# Predicted effects of substitutions in a minibinder against a hydrolase from Altiarchaeales archaeon

The target is a hydrolase from Altiarchaeales archaeon.

Target sequence: MDGISRDNSALVVIDVQEKFRPVIKDFDDTVANIVKLIKGFQVLGVPIIFTQQYTKGLGETVDEIKKVAEFEPIEKLSFSCFDEDEFKRKIRALGRRHLVLCGIESHVCLLNTALDAIEAGYTIHYVIDAVSSRRESDKDIAVKRVIQEGAKAGSTEIVLFQILKTADAGEFKEISKIVK

Starting minibinder sequence: PRSAESADARRRRRRLIRALRGARSPEELRAVIEQLIRDFGGALSPDDQEALEELLDALDGGRMSYPTVRFILLFFLLVLDASGDRRRRRRRR

Predicted starting complex, target first:
Amino acid sequence: MDGISRDNSALVVIDVQEKFRPVIKDFDDTVANIVKLIKGFQVLGVPIIFTQQYTKGLGETVDEIKKVAEFEPIEKLSFSCFDEDEFKRKIRALGRRHLVLCGIESHVCLLNTALDAIEAGYTIHYVIDAVSSRRESDKDIAVKRVIQEGAKAGSTEIVLFQILKTADAGEFKEISKIVK
Amino acid sequence: PRSAESADARRRRRRLIRALRGARSPEELRAVIEQLIRDFGGALSPDDQEALEELLDALDGGRMSYPTVRFILLFFLLVLDASGDRRRRRRRR
């Protein structure tokens, strides 16, 4: 199965936490795109996994996300989600070969998760307008690095329109509203 | 305007950021955490102070790696700079 679809994909929303808000570049725009991804994947019935890193220190996932999803995050103390046994078990149980990654920071948790996922045999879609870092240069380098390692460059609209190809008319209408 | 973010407080924060950048060992990281609590404990929420104390425990217990502790500490210091004005208004609408 080569192309991403509603049947072979999962969205992974990584560490979009309140302590990051005042210091991450373009945080509000990044969150807005993550919300679009969540809503679109919900319309198509695609599973969504959330993570939070050291919640006691970095705070909860932002309300913009928690209010649009059934929110049961996987807690982690590591950068890579693949260093957490709970995450590995859940990802394996889903049986989804395509992972769509978004969240904070592009060059830390996102990069480390993407590299581990590629090594484990997953096809990674790196959603460039739904990731960010403290500095734009760190994001730019992270994007180059994940593509170098075989990740697919994506955007919120690119991913949503790719999974639409099996959508019925109602689903198509709903996703068109989200990206409009 | 307030003078709560005094020149002295800004100097202490910058000194801690330099110490964090220069920390080469778990013991040096512990010293940064302890100094952060001493210098800014009164300005930290009880939850933030507890989170910093738990970082010490996580470092001692090996539950969290040195780079992860450094990463988290950086965000504590950066947020202190960003919120140096405790009464800085947030958008309410």
């Amino acid at each position: 199965m080569d192309g991403i679809s509603r049947d072979n994909s999962a969205l992974v929303v990584i560490d979009v936490q309140e302590k990051f808000r005042p210091v991450i570049k373009d945080f509000d725009d990044t969150v807005a795109n993550i919300v679009k991804l969540i809503k679109g994947f919900q319309v198509l019935g695609v599973p969504i996994i959330f993570t939070q890193q050291y919640t006691k220190g970095l705070g909860e996932t932002v309300d913009e996300i928690k209010k649009v999803a059934e929110f049961e995050p996987i807690e982690k103390l590591s950068f890579s989600c693949f260093d957490e046994d709970e995450f590995k078990r859940k990802i394996r149980a889903l049986g989804r070969r395509h992972l769509v990654l978004c969240g904070i920071e592009s060059h830390v948790c996102l990069l480390n998760t993407a590299l581990d996922a590629i090594e484990a045999g997953y096809t990674i879609h790196y959603v460039i307008d739904a990731v960010s870092s403290r500095r734009e240069s760190d994001k730019d380098i992270a994007v180059k690095r994940v593509i170098q390692e075989g990740a697919k460059a994506g955007s919120t609209e690119i991913v949503l329109f790719q999974i639409l190809k099996t959508a019925d008319a109602g689903e198509f209408k709903e996703i068109s509203k989200i990206v409009k | 305007p307030r003078s709560a973010e005094s020149a002295d407080a800004r100097r202490r924060r910058r000194r801690l950021i330099r110490a964090l950048r220069g920390a080469r060992s778990p013991e040096e990281l512990r010293a940064v955490i302890e100094q952060l609590i001493r210098d800014f404990g009164g300005a930290l929420s009880p939850d933030d102070q507890e989170a910093l104390e738990e970082l010490l425990d996580a470092l001692d217990g090996g539950r969290m790696s040195y780079p992860t502790v450094r990463f988290i500490l950086l965000f504590f210091l950066l947020v202190l700079d960003a919120s140096g004005d405790r009464r800085r208004r947030r958008r309410r609408r």

All structures and binding outcomes described here are computed by a model; none has been measured.

1. The first mutant carries Leu55→Asp and Phe76→Arg, made in the starting design. Leu55, on binder helix 3, packs against target Tyr54; Phe76, on helix 4, packs against target Lys19 and Gly57. What is modeled in this case is a double substitution, and it appears to impair binding to the target severely. The starting design remains the best so far. Neither new side chain is placed with confidence. A likely reason is that both substitutions put charge where apolar side chains had been, with Arg76 also bringing positive charge towards Lys19; their separate shares are unknown.

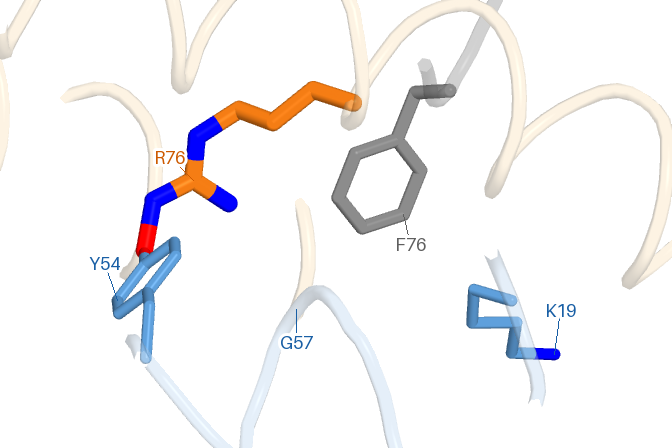
Close-up of Phe76→Arg, with the old side chain gray, the new one orange and target residues Lys19, Tyr54 and Gly57 blue. Dashes in these pictures mark polar contacts in a single prediction; only those that persist from model to model count as bonds in the text.

2. The next mutant combines Leu55→Tyr, Phe76→Gln and Leu78→Ala. The first two positions contact the target as described above; Leu78, further along helix 4, packs on target Val23 and Arg134. Given these three substitutions, the variant is expected to fall far short of the best design so far, which is kept. No confident placement emerges for any of the three new residues. Loss of apolar surface at positions 76 and 78 may contribute, but the substitutions cannot be separated.

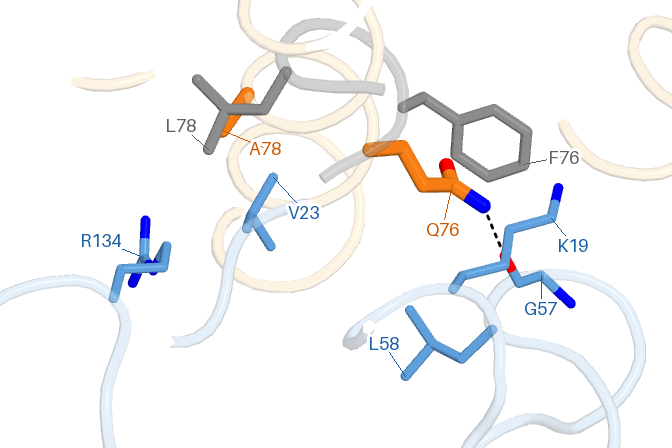
Close-up of Phe76→Gln and Leu78→Ala, with target residues Lys19, Val23, Gly57, Leu58 and Arg134.

3. Here Leu78→Glu is made alone, replacing the helix 4 leucine that packs on target Val23 and Arg134. In this mutant, the binder's predicted hold on the target is weaker, and the substitution is not carried forward. Glu78 forms a salt bridge with target Arg135, but the packing on Val23 and Arg134 goes, as does the contact between Phe76 and Lys19. In this context, the gained charge pairing probably does not repay the lost packing.

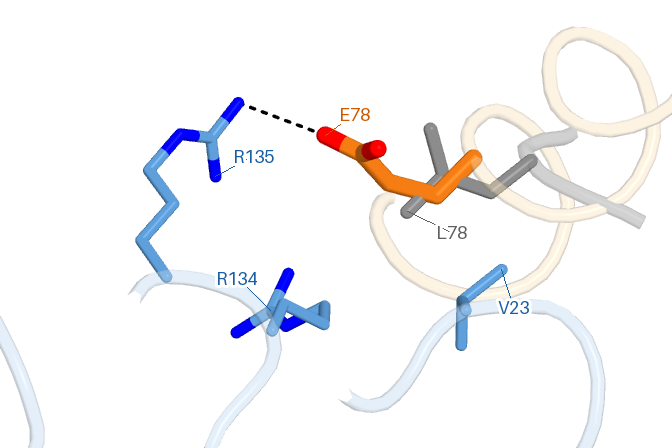
Close-up of Leu78→Glu, with target residues Val23, Arg134 and Arg135.

4. This mutant pairs Pro67→Ala with Phe75→Ile, both on helix 4. Pro67 packs on target Phe79, while Phe75 reaches Phe20, Val23, Ile24, Glu105 and Arg134. By the model's reckoning, the variant is a stronger binder than the starting design, and it becomes the best design so far. Ala67 keeps only a marginal contact with Phe79, and Ile75 packs on Phe20 and Leu58. A smaller aliphatic side chain may suit the apolar surface near position 75 better, although the gain belongs to the pair.

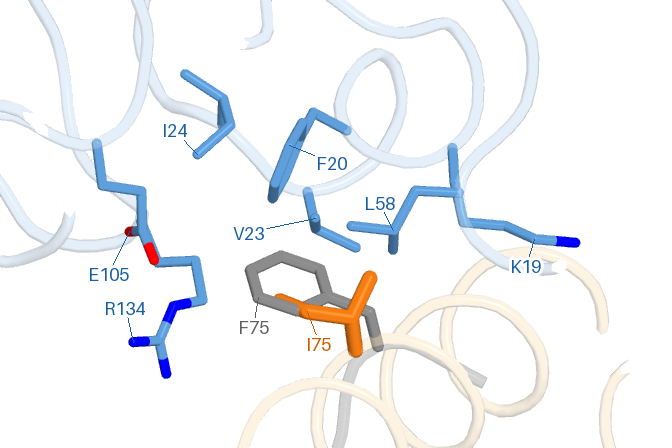
Close-up of Phe75→Ile, with target residues Lys19, Phe20, Val23, Ile24, Leu58, Glu105 and Arg134.

5. Three substitutions are made together: Asp48→Pro on helix 3, and Leu74→Ile and Ile75→Leu on helix 4. Asp48 forms a salt bridge with target Lys19, Leu74 only grazes Arg134, and Ile75 packs on Phe20 and Leu58. Introduced into the binder, they give a predicted affinity that is badly compromised, so the previous design stands. None of the new residues is confidently placed. Proline cannot supply the negative charge that pairs with Lys19, a plausible part of the loss, but the trial does not isolate it.

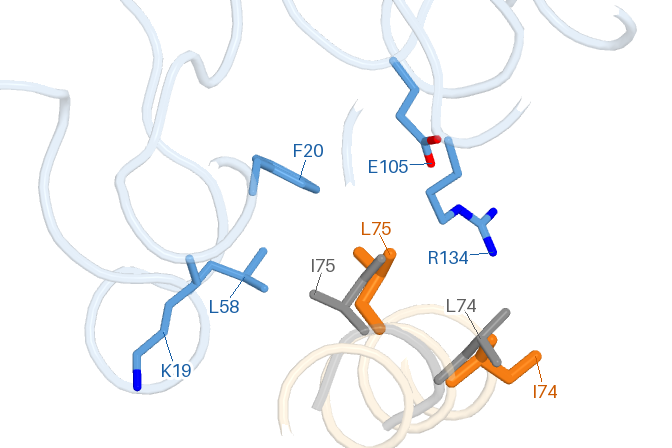
Close-up of Ile75→Leu and Leu74→Ile, with target residues Lys19, Phe20, Leu58, Glu105 and Arg134.

6. Leu55→Phe changes the helix 3 leucine that packs on target Tyr54. What is modeled in this case is a single substitution, and it appears to impair binding to the target; leucine is retained. Phe55 still packs on Tyr54, but Phe76 no longer contacts Lys19. The larger aromatic ring may fit less well than leucine despite keeping the local contact.

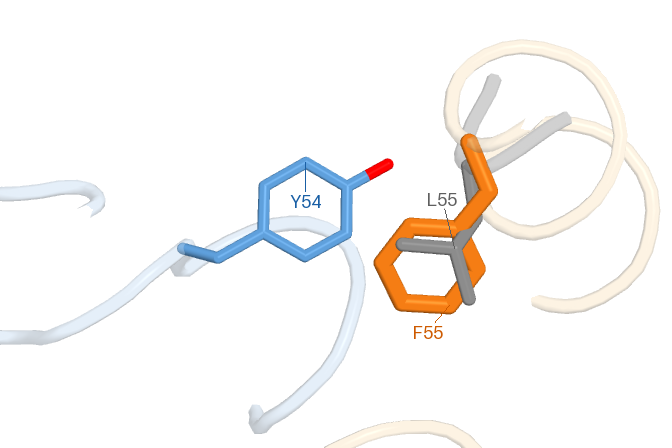
Close-up of Leu55→Phe, with target residue Tyr54.

7. Ala58→Leu falls near the end of helix 3, where the alanine has no steady contact with the target. Given this substitution, the variant is expected to surpass the best design so far, and it takes that place. Leu58 packs on target Tyr54, which Glu54 of the binder now also touches, while Glu50 loses its packing on target Lys56. The likely reason is the added apolar contact with the tyrosine ring.

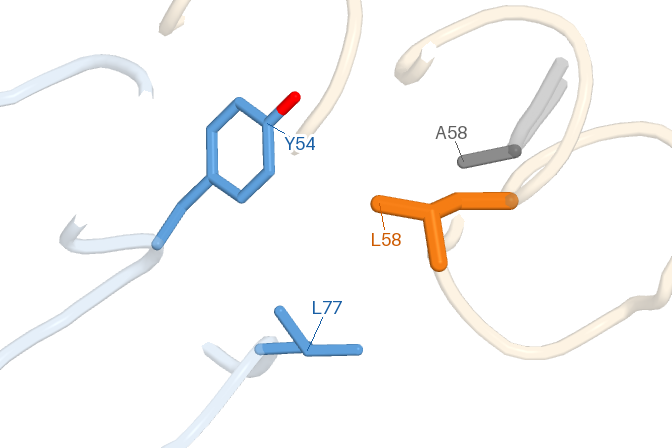
Close-up of Ala58→Leu, with target residues Tyr54 and Leu77.

8. This mutant combines Asp48→Trp on helix 3 with Ile72→Met and Ile75→Trp on helix 4. Asp48 pairs with target Lys19, Ile72 packs on Tyr54, and Ile75 packs on Phe20 and Leu58. In this variant, the binder's hold on the target is predicted to be much weaker, and the substitutions are dropped. No new side chain has a confident placement. Losing the negative charge at 48 and adding bulk at 75 are both possible causes, which the trial cannot tell apart.

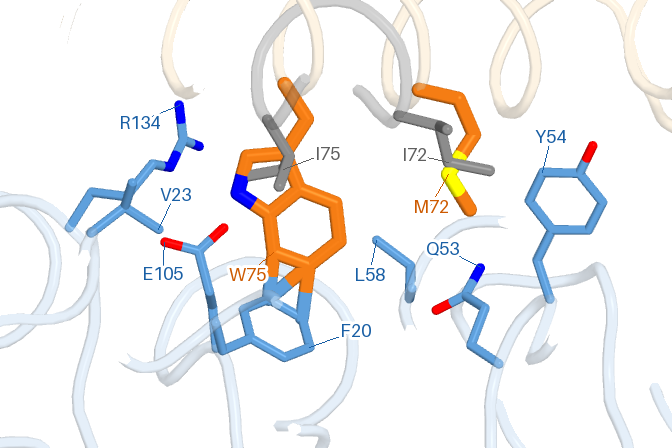
Close-up of Ile75→Trp and Ile72→Met, with target residues Phe20, Val23, Gln53, Tyr54, Leu58, Glu105 and Arg134.

9. Ala51→Leu on helix 3 is tested with Leu74→Phe and Phe76→Met on helix 4. Ala51 packs on target Tyr54 and Lys56, and its backbone hydrogen-bonds to Tyr54; Leu74 grazes Arg134, and Phe76 packs on Lys19 and Gly57. By the model's reckoning, the triple mutant is a far weaker binder than the best design so far, which is unchanged. Leu51 adds contact with Gly57 but loses the backbone hydrogen bond, Phe74 packs on Arg134, and Met76 only grazes Gly57. Asp48 also loses its salt bridge with Lys19. That lost charge pairing may matter, but no single substitution can be blamed.

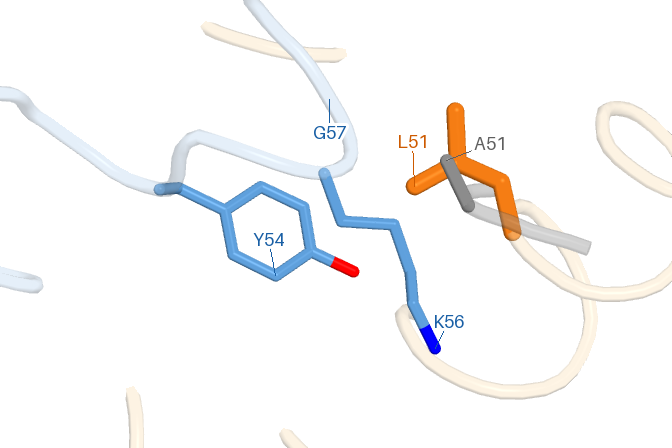
Close-up of Ala51→Leu, with target residues Tyr54, Lys56 and Gly57.

10. Ala51→Asn now changes the same helix 3 position alone, where alanine packs on target Tyr54 and Lys56 and makes its backbone hydrogen bond to Tyr54. Introduced into the binder, it gives a predicted affinity that is compromised, and alanine stays. The backbone hydrogen bond survives, and the asparagine side chain adds one to the backbone of Lys56. It also packs on Gly57 but no longer on Tyr54. The extra polar contact does not explain the loss; a larger, polar side chain may simply suit this spot poorly.

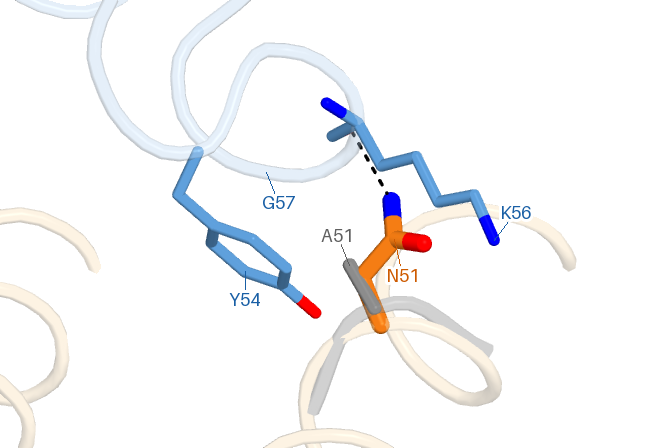
Close-up of Ala51→Asn, with target residues Tyr54, Lys56 and Gly57.

11. Leu55→Ile exchanges one aliphatic side chain for another at the helix 3 position facing target Tyr54. What is modeled in this case appears to leave binding to the target essentially unaffected, and the substitution is not carried forward. Ile55 still packs on Tyr54, though Met64, in the loop before helix 4, loses contact with Leu77. Similar size and polarity probably explain the tolerance.

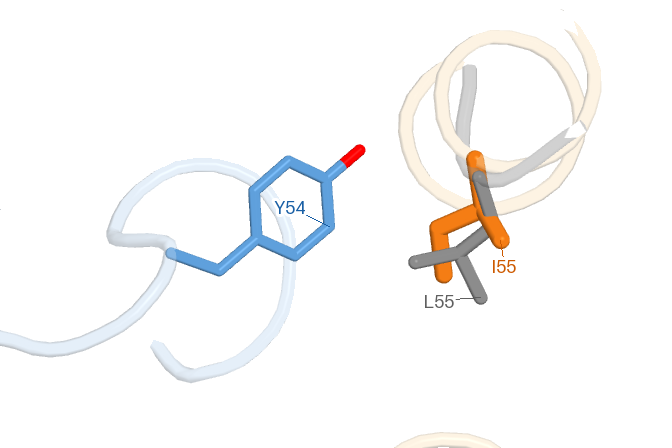
Close-up of Leu55→Ile, with target residue Tyr54.

12. Leu55→Tyr is now tested alone, again replacing the leucine that packs on target Tyr54. Given this substitution, the variant is expected to fall far short of the best design so far, which keeps its leucine. Tyr55 still packs on Tyr54, and Glu54 and Ile72 gain contacts, but Phe76 loses both Lys19 and Gly57. A bulky aromatic side chain at 55 may disturb the neighboring packing.

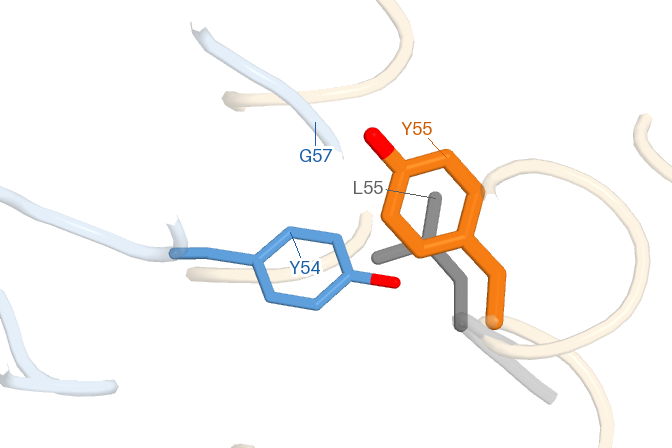
Close-up of Leu55→Tyr, with target residues Tyr54 and Gly57.

13. Ala51→Gly on helix 3 is joined by Phe71→Tyr on helix 4. Ala51 makes the contacts already described, and Phe71 packs on target Phe20, Phe79, Glu105 and Val108. In this double mutant, the binder's hold on the target is predicted to be about the same, so neither substitution is adopted. Gly51 keeps the backbone hydrogen bond but loses its packing; Tyr71 keeps its packing and adds a hydrogen bond to Glu105. The tyrosine hydroxyl may offset the loss at 51, though this remains untested.

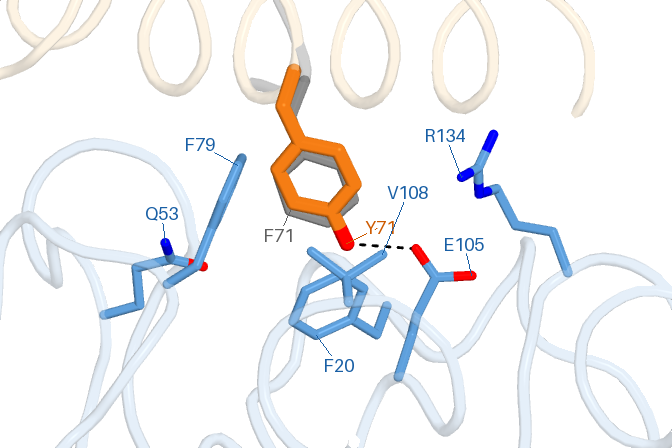
Close-up of Phe71→Tyr, with target residues Phe20, Gln53, Phe79, Glu105, Val108 and Arg134.

14. Three helix 4 substitutions are combined: Tyr66→Phe, Phe71→Tyr and Leu78→Glu. Tyr66 has no steady target contact, Phe71 packs as before, and Leu78 now only grazes target Val23 and Arg134. By the model's reckoning, the triple mutant is a stronger binder than its predecessor, and it becomes the best design so far. Tyr71 hydrogen-bonds to Glu105, and Glu78 forms salt bridges with Arg134 and Arg135. Opposite charges probably help at 78, where leucine now has little packing to lose, but the gain belongs to the set.

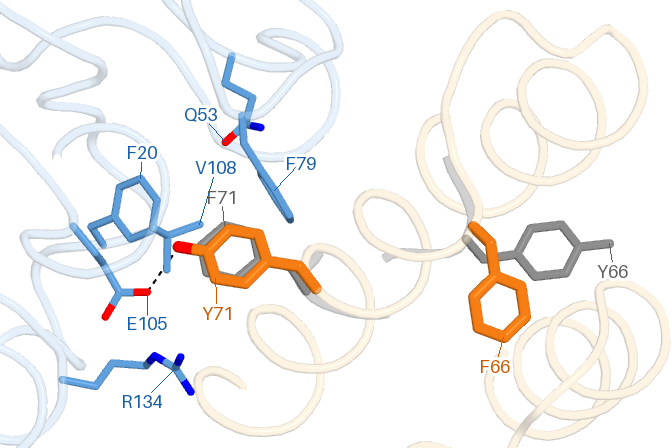
Close-up of Phe71→Tyr and Tyr66→Phe, with target residues Phe20, Gln53, Phe79, Glu105, Val108 and Arg134.

15. Glu54→Gly removes a helix 3 side chain that packs on target Tyr54 and Lys56 and forms a salt bridge with Lys56. Introduced into the binder, it gives a predicted affinity that is roughly conserved, and glutamate is kept. Gly54 only grazes Tyr54. The lost charge pairing seems to contribute little overall, perhaps because Glu50 can still pair with the same lysine.

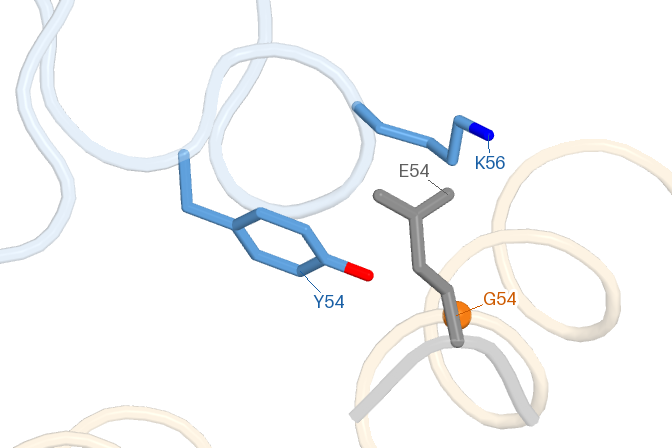
Close-up of Glu54→Gly, with target residues Tyr54 and Lys56.

16. Glu50→Asp shortens the helix 3 side chain that forms a salt bridge with target Lys56. What is modeled in this case appears to leave binding to the target nearly unaffected, and the design does not change. Asp50 keeps its charge but barely reaches Lys56, probably because it is shorter. Glu54 remains available to pair with that lysine.

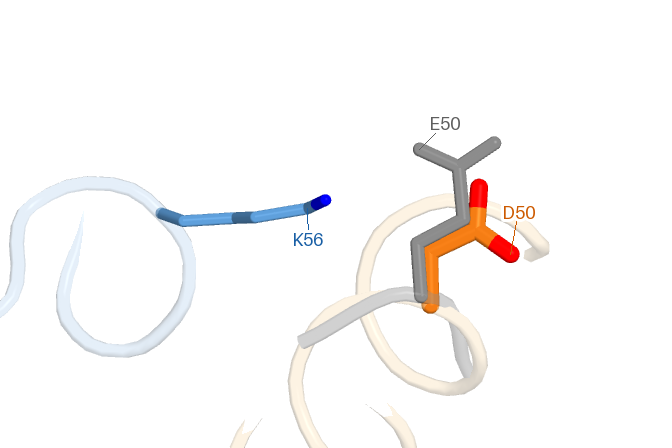
Close-up of Glu50→Asp, with target residue Lys56.

17. Leu20→Ala on helix 1 is combined with Phe76→Met and Val79→Ser on helix 4. Leu20 has no steady target contact, Phe76 packs on target Lys19 and Gly57, and Val79 packs on Lys19 and Pro22. Given these substitutions, the variant is expected to roughly equal the best design so far, which is retained. Met76 keeps Gly57 but not Lys19; Ser79 packs on Lys19 and its side chain hydrogen-bonds to that residue's backbone. This new polar contact may balance the lost packing.

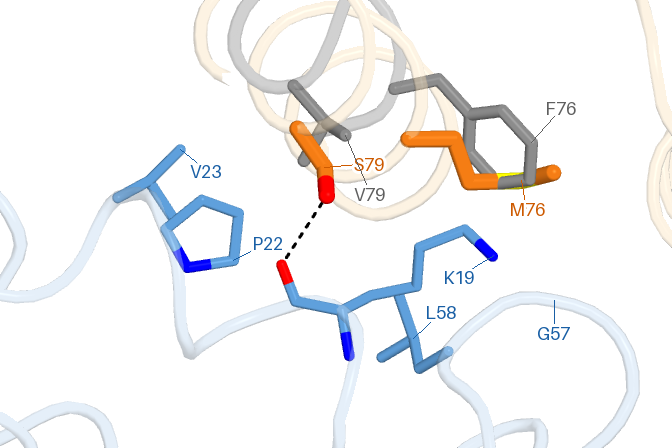
Close-up of Val79→Ser and Phe76→Met, with target residues Lys19, Pro22, Val23, Gly57 and Leu58.

18. Leu56→Lys places a positive charge on helix 3 at a binder position with no steady target contact. In this mutant, the binder's hold on the target is predicted to be about the same, and leucine stays. Binder Lys56 also makes no steady contact, although Glu54 loses its salt bridge with target Lys56. The position probably matters little because it does not meet the target.

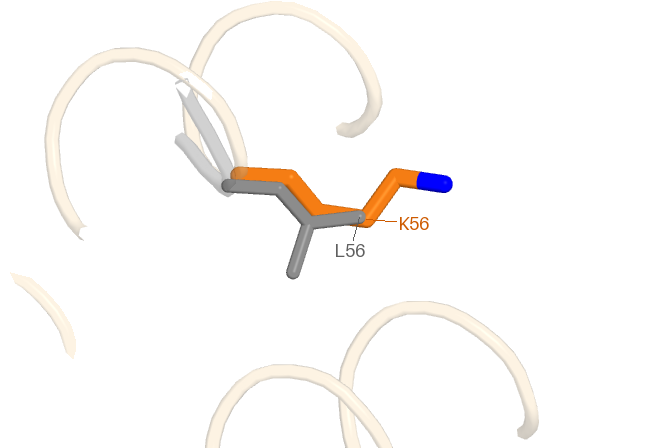
Close-up of Leu56→Lys, with no target residue close enough to be drawn.

The overall best is the mutant from trial 14, predicted to bind far better than the starting design. It carries Ala58→Leu, Tyr66→Phe, Pro67→Ala, Phe71→Tyr, Phe75→Ile and Leu78→Glu.

Final minibinder sequence: PRSAESADARRRRRRLIRALRGARSPEELRAVIEQLIRDFGGALSPDDQEALEELLDLLDGGRMSFATVRYILLIFLEVLDASGDRRRRRRRR

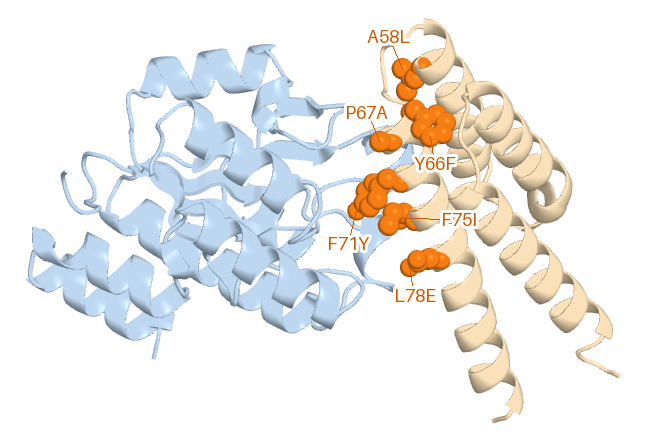
The whole final complex, with the target pale blue, the binder pale orange and the side chains that differ from the start shown as orange spheres.

The predictions favor a binder that covers target Tyr54 with aliphatic side chains from helix 3. Leucine at 58 helps on its own, and position 55 accepts leucine or isoleucine but not phenylalanine or tyrosine. Position 51 favors a small residue: asparagine alone is worse, while glycine is tolerated alongside Phe71→Tyr. On helix 4, isoleucine at 75 suits the surface around Phe20 and Leu58, and tyrosine at 71 can reach Glu105, although both arrived with other substitutions. Glutamate at 78 can pair with Arg134 and Arg135, but its value depends on context, since it is worse alone in the starting design. Asp48 is worth keeping opposite Lys19, though its replacements were tested only in combinations. Glu50 and Glu54 both face Lys56, and each tolerates a change made singly. At 76, an apolar side chain seems safer than arginine or glutamine, again on combined evidence; methionine is tolerated in one combination but not in another.